Designing a minibinder for a LytTR-type domain protein

The target is an HTH LytTR-type domain-containing protein from Eubacteriales, and the sequence used here may be one domain of it.

Target sequence: MKLFLSKKEDLTETEIEIRYREENEEFNEILSLVRSVGERLIGIRDNGDEQVLSSSGILYFEAVERYVFAYGMSDVFKVRNTLYDLEERFKSSSFVRISKSLLVNICAVRRIVPENGRRLKLILNNGEALIVSRGYVSDLKAAIGMKGEKR

The binder is a miniprotein of 76 residues, which starts as: MDDRFRRARAEFDRYFDEQLAEARREGLTPEQVEEVERRVRKTLENYGQSEELIENYVPLAVKRFQLLAAEGKREQ

The site on the target is built from strands and loops. It offers aromatic and aliphatic side chains, including Ile44, Tyr67, Phe69, Tyr71 and Val76, among charged ones such as Glu62, Lys78 and Glu128. All structures and changes in binding described here are computed predictions, and none is a measurement. Each variant is made from the running best and compared with it.

1. How do D2L, K63Q and E71F together affect the binder's affinity for the target? Prediction: affinity increases greatly. On binder helix 3, Phe71 gives up the glutamate's salt bridge to target Lys78, but stays against Lys78 and Tyr67 and also reaches Ile44 and Arg45. Binder Gln63 trades a salt bridge with target Asp75 for hydrogen bonds to the backbone of Ser74 and Val76, while Leu2, in the binder's opening loop, meets target Ile123. Added nonpolar contact and backbone hydrogen bonding may both help, though the substitutions cannot be credited separately. All three are carried forward.

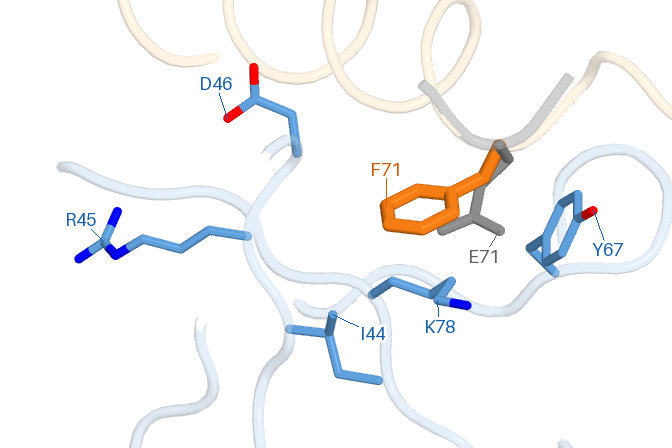
E71F beside target Ile44, Arg45, Tyr67 and Lys78, with the old side chain gray, the new one orange and target residues blue. Here and below, any dashes link polar atoms that lie close in one sampled model; some don't hold up in repeat predictions, and the text doesn't count them.

2. What does I54V do to the strength of the complex? Prediction: nothing notable. This position on binder helix 3 makes no lasting contact with the target as either isoleucine or valine, so trimming one carbon presumably goes unnoticed at the interface. The running best keeps Ile54.

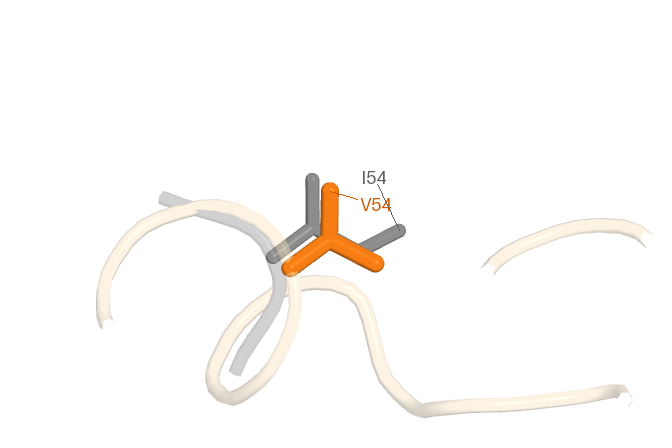
I54V, with no target residue near enough to draw.

3. Is R6Q a gain or a loss for binding? Prediction: a gain. On binder helix 1, glutamine does what arginine did, hydrogen bonding to the backbone of target Ala129 and resting against Ile131. Nearby, binder Asp3 gains contact with target Lys121. Removing a positive charge may suit a region that holds target Arg119 and Lys121, although the contacts at position 6 do not themselves explain the gain. R6Q joins the running best.

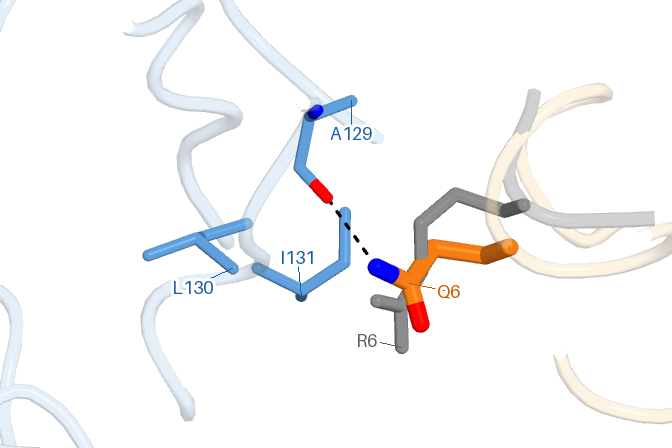
R6Q with target Ala129, Leu130 and Ile131.

4. Is the variant with D3E, R9M and L60M expected to bind more strongly? Prediction: no, it appears to bind far more weakly. Binder positions 3 and 9 lose their salt bridges to target Lys121 and Glu62, respectively, and binder Phe5 and Gln6 lose their hold on target Ala129. On helix 3, binder Met60 reaches target Tyr71 and Glu128, which the leucine did not. A disturbed helix 1 may outweigh that new contact, but no single substitution can be blamed. None is kept.

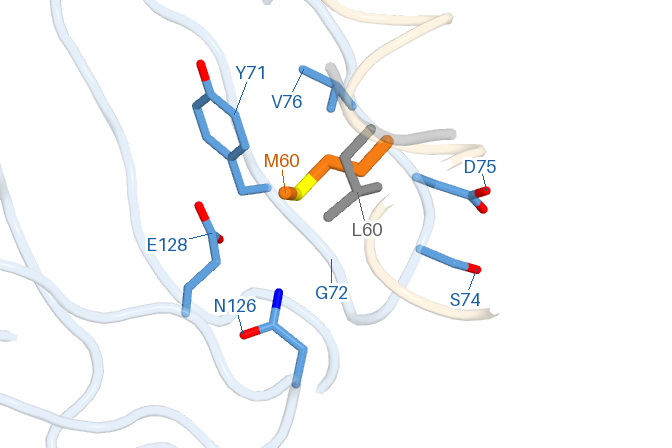
L60M among target Tyr71, Ser74, Asp75, Val76 and Glu128.

5. Assume F5S is introduced: does binding drop? Prediction: yes, it drops. Binder Phe5, on helix 1, lies against target Glu128 and Ala129, whereas serine only grazes Ala129. Its neighbour, binder Gln6, also loses its hydrogen bond to the target backbone. The ring probably both covers this surface and steadies that bond, and Phe5 stays.

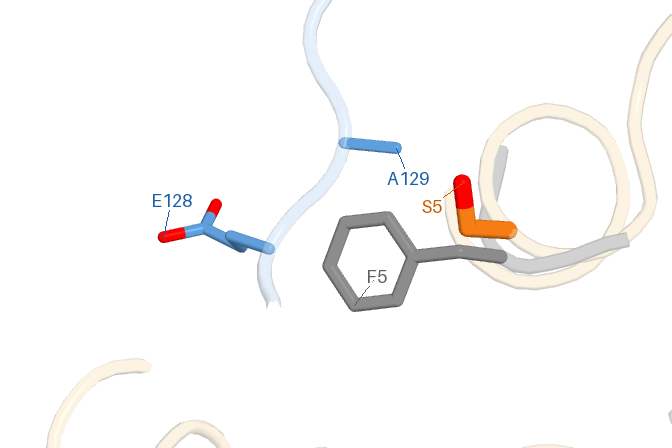
F5S next to target Glu128 and Ala129.

6. What is the effect of R64E on affinity? Prediction: affinity decreases sharply. Arg64, on binder helix 3, forms a salt bridge with target Glu62 and lies against the rings of Phe69 and Tyr71. The variant cannot be placed reliably on the target, so its contacts are unknown. A reasonable inference is that glutamate turns attraction to Glu62 into repulsion and covers the rings less well. Arg64 is retained.

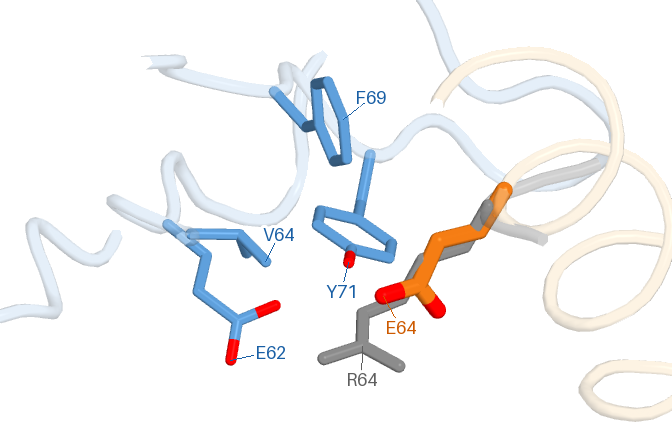
R64E laid onto the earlier design's pose, with target Glu62, Val64, Phe69 and Tyr71.

7. What does R9Y do to the strength of the complex? Prediction: it weakens it. Arg9, on binder helix 1, pairs with target Glu62, while the uncharged tyrosine merely brushes that residue. Methionine also loses this salt bridge in variant 4, which fits the idea that the acidic spot prefers a positive partner. The running best keeps Arg9.

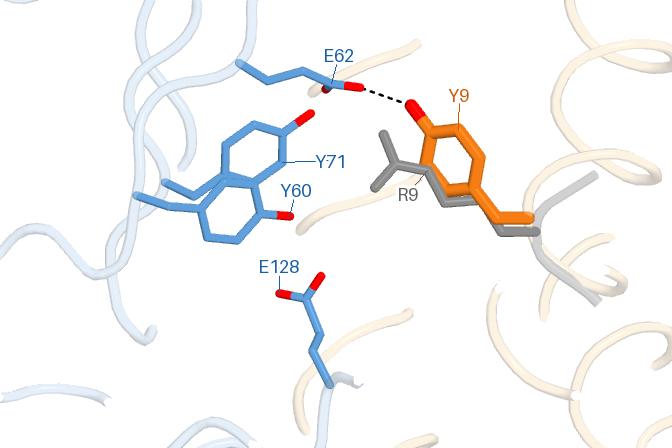
R9Y with target Tyr60, Glu62, Tyr71 and Glu128.

8. Suppose we introduce D3Y: what happens to binding? Prediction: binding decreases greatly. Asp3, in the binder's opening loop, has a salt bridge to target Lys121, and tyrosine finds no stable partner. Farther off, target Glu128 loses contact with binder Leu53 and pairs with binder Arg9. The lost salt bridge need not be the cause, since a bulky ring might unsettle the way this end of the binder sits. The substitution is dropped.

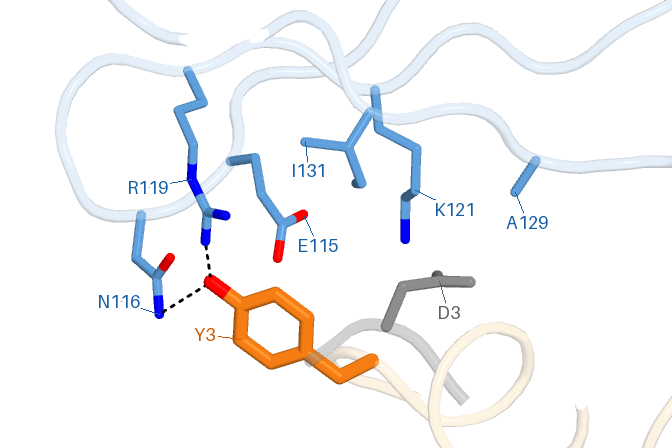
D3Y near target Glu115, Arg119, Lys121 and Ile131.

9. Would you call Q49N a gain or a loss for binding? Prediction: a gain. Neither glutamine nor the shorter asparagine keeps contact with the target from this binder loop. Binder Leu60 newly meets target Tyr71, but the contacts offer no clear explanation for the improvement. Q49N is carried forward.

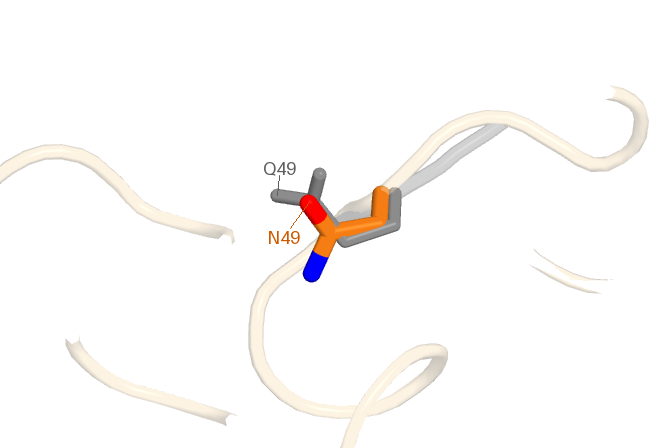
Q49N, with no target residue within drawing distance.

10. Is the Q63L variant expected to bind more strongly? Prediction: no, it appears to bind much more weakly. Binder Gln63, on helix 3, hydrogen bonds to the backbone of target Ser74 and Val76. Leucine is of similar size, but its side chain cannot form such bonds and might leave those backbone groups unpaired. That remains an inference, because no dependable bound arrangement emerges for the variant. Gln63 stays.

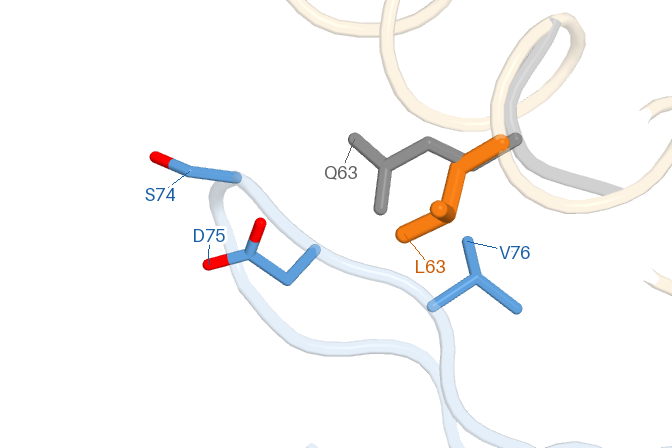
Q63L laid onto the earlier design's pose, beside target Ser74, Asp75 and Val76.

11. Assume F5W, L60W and F71E are introduced together: does binding drop? Prediction: yes, steeply. In the running best, binder Phe5 rests on target Glu128 and Ala129, binder Leu60 on target Tyr71 and Ser74 to Val76, and binder Phe71 on the target patch around Ile44 and Tyr67. How the variant would sit is uncertain. The tryptophans may be too large, and glutamate removes an aromatic surface, but these effects cannot be separated. All three are discarded.

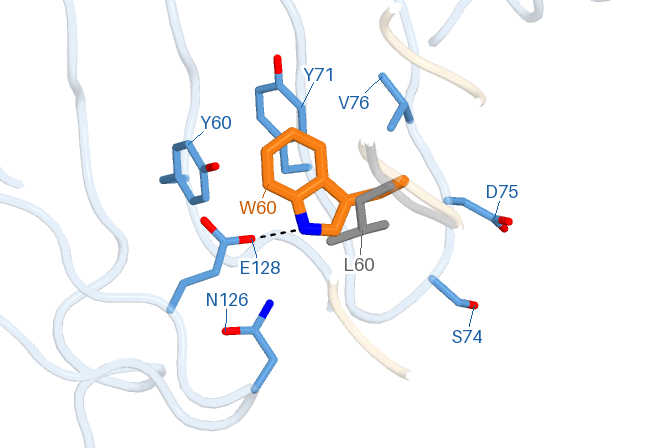
L60W with target Tyr60, Tyr71, Ser74, Val76 and Glu128.

12. How do A69V, K73R and E75D together affect affinity? Prediction: affinity increases. All lie toward the end of binder helix 3, where positions 69 and 73 have no persistent target contact before or after. Binder Glu75 has none either, but the shorter Asp75 forms a salt bridge with target Arg66 and a hydrogen bond with Tyr67. Elsewhere, binder Arg64 regains its bridge to target Glu62, while some contacts lapse, including that of binder Phe71 with target Arg45. The aspartate's bonds are a plausible contribution, though untested alone. All three substitutions enter the running best.

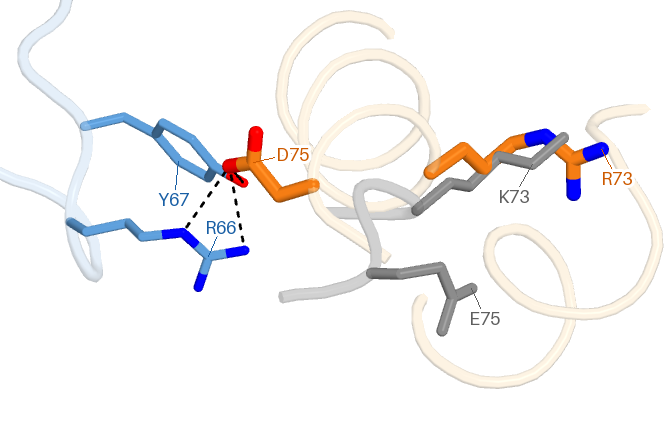
E75D and K73R with target Arg66 and Tyr67, the old binder laid onto the new pose.

13. What does F71W do to the strength of the complex? Prediction: nothing notable. On binder helix 3, tryptophan meets target Ile44, Tyr67 and Lys78 just as phenylalanine does, and the hydrogen bond from its backbone to Tyr67 persists. The patch seems to accept either aromatic side chain without rewarding the larger one. Phe71 remains.

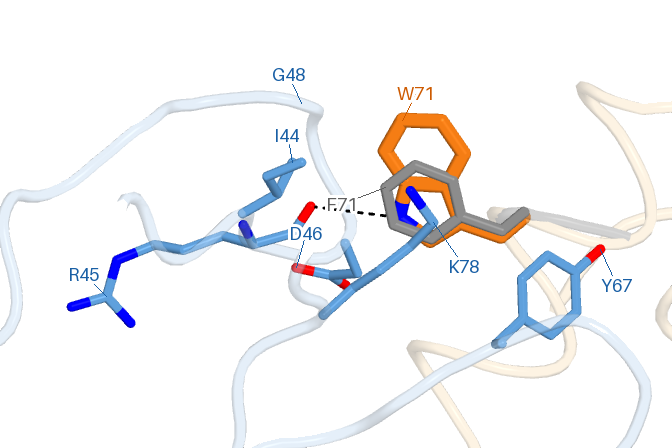
F71W against target Ile44, Tyr67 and Lys78.

14. Suppose we introduce L2T, L67Q and R74Y: what happens to binding? Prediction: binding decreases greatly. Binder position 2 only skims the target either way, and position 74 keeps its hydrogen bond to the backbone of target Asp46. Binder Leu67, on helix 3, nestles among target Arg45, Asp46, Phe69, Val76 and Phe77. Glutamine keeps part of that contact and adds hydrogen bonds to the backbone of target Val76 and Lys78. Burying a polar amide there may cost more than those bonds repay, although the other substitutions could share the blame. None is kept.

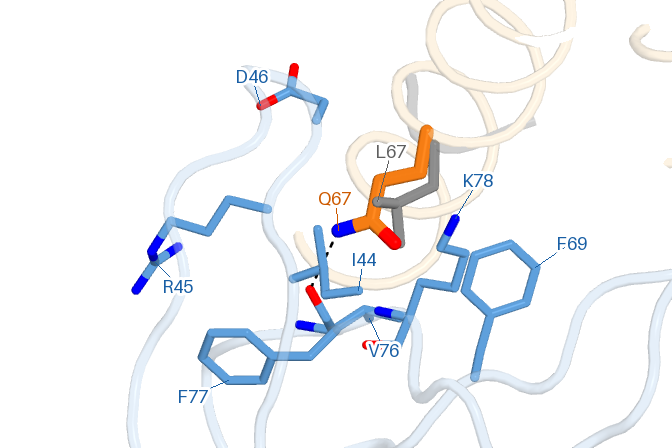
L67Q among target Arg45, Asp46, Phe69, Val76, Phe77 and Lys78.

15. Is D3G a gain or a loss for binding, in your view? Prediction: seemingly neither. Glycine in this binder loop loses the salt bridge to target Lys121 and makes no replacement contact. The bridge therefore looks dispensable, and the large loss with D3Y more likely reflects the tyrosine itself, perhaps its bulk. The running best keeps Asp3.

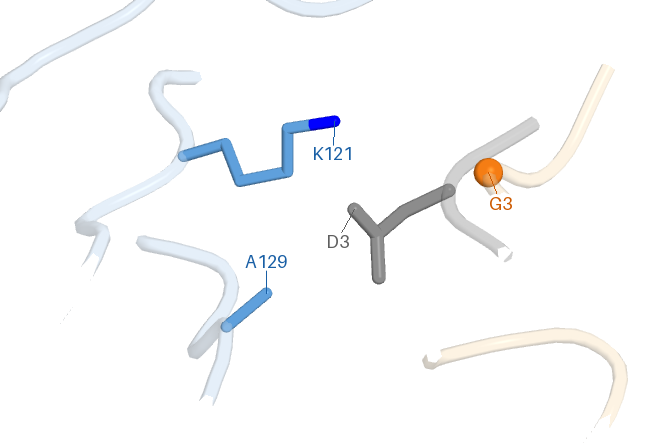
D3G near target Lys121 and Ala129.

16. Is the E52K variant expected to bind more strongly? Prediction: no, it appears comparable. Glu52, on binder helix 3, pairs with target Arg110, whereas lysine has no settled contact. Binder Arg64 also loses its contacts with target Glu62, Val64 and Tyr71. A flexible lysine may simply turn toward solvent, but the contacts do not explain why these losses are tolerated. Glu52 stays.

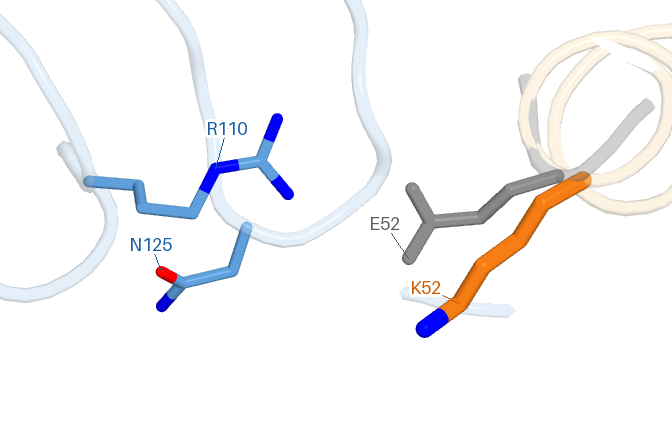
E52K with target Arg110 and Asn125.

17. Assume R74H is introduced: does binding drop? Prediction: no, it stays level. Arg74, near the end of binder helix 3, hydrogen bonds to the backbone of target Asp46, and the shorter histidine does not. Binder Arg64 also slips away from target Tyr71. The bond to Asp46 probably adds little, perhaps because water can replace it. Arg74 is retained.

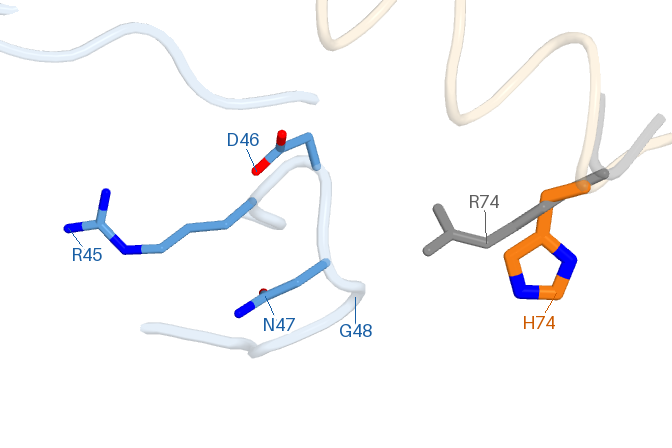
R74H beside target Arg45, Asp46, Asn47 and Gly48.

The best design overall is variant 12, which carries D2L, R6Q, Q49N, K63Q, A69V, E71F, K73R and E75D. It is predicted to bind far better than the starting design, and its interface is modelled with confidence.

Final sequence: MLDRFQRARAEFDRYFDEQLAEARREGLTPEQVEEVERRVRKTLENYGNSEELIENYVPLAVQRFQLLVAFGRRDQ

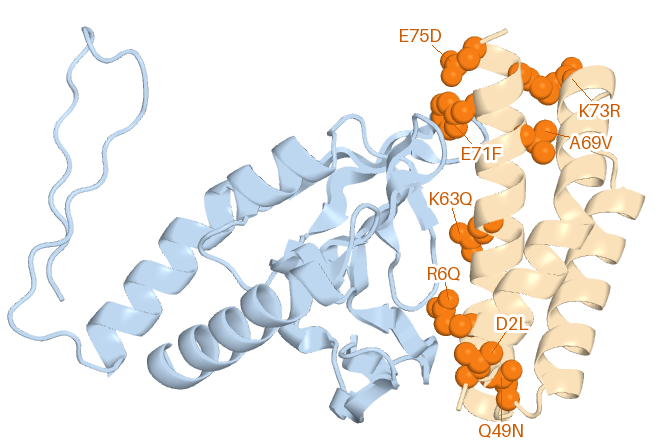
The whole final complex, with the target pale blue, the binder pale orange and the side chains that differ from the start as orange spheres.

So what does this target want from a binder? The predictions favor a helix 3 that lays nonpolar side chains across the site: leucines at binder positions 60, 67 and 68, and phenylalanine or tryptophan at 71. The case for those leucines rests on contacts and, at 60 and 67, on combined substitutions. Single substitutions speak more directly for binder Gln63, which bonds to the target backbone, and binder Arg64, which faces target Glu62. An aspartate at binder position 75, within reach of target Arg66 and Tyr67, belongs to a favored combination.

On binder helix 1, the predictions favor phenylalanine at 5, glutamine over arginine at 6, and arginine at 9. They also prefer asparagine at loop position 49, for reasons that are unclear. The polar contacts of binder Asp3, Glu52 and Arg74 each appear expendable. What the predictions disfavor is a bulky ring at binder position 3, a small polar residue at 5, loss of the positive charge at 9, a nonpolar residue at 63, an acid at 64 and, less certainly, a polar residue at 67.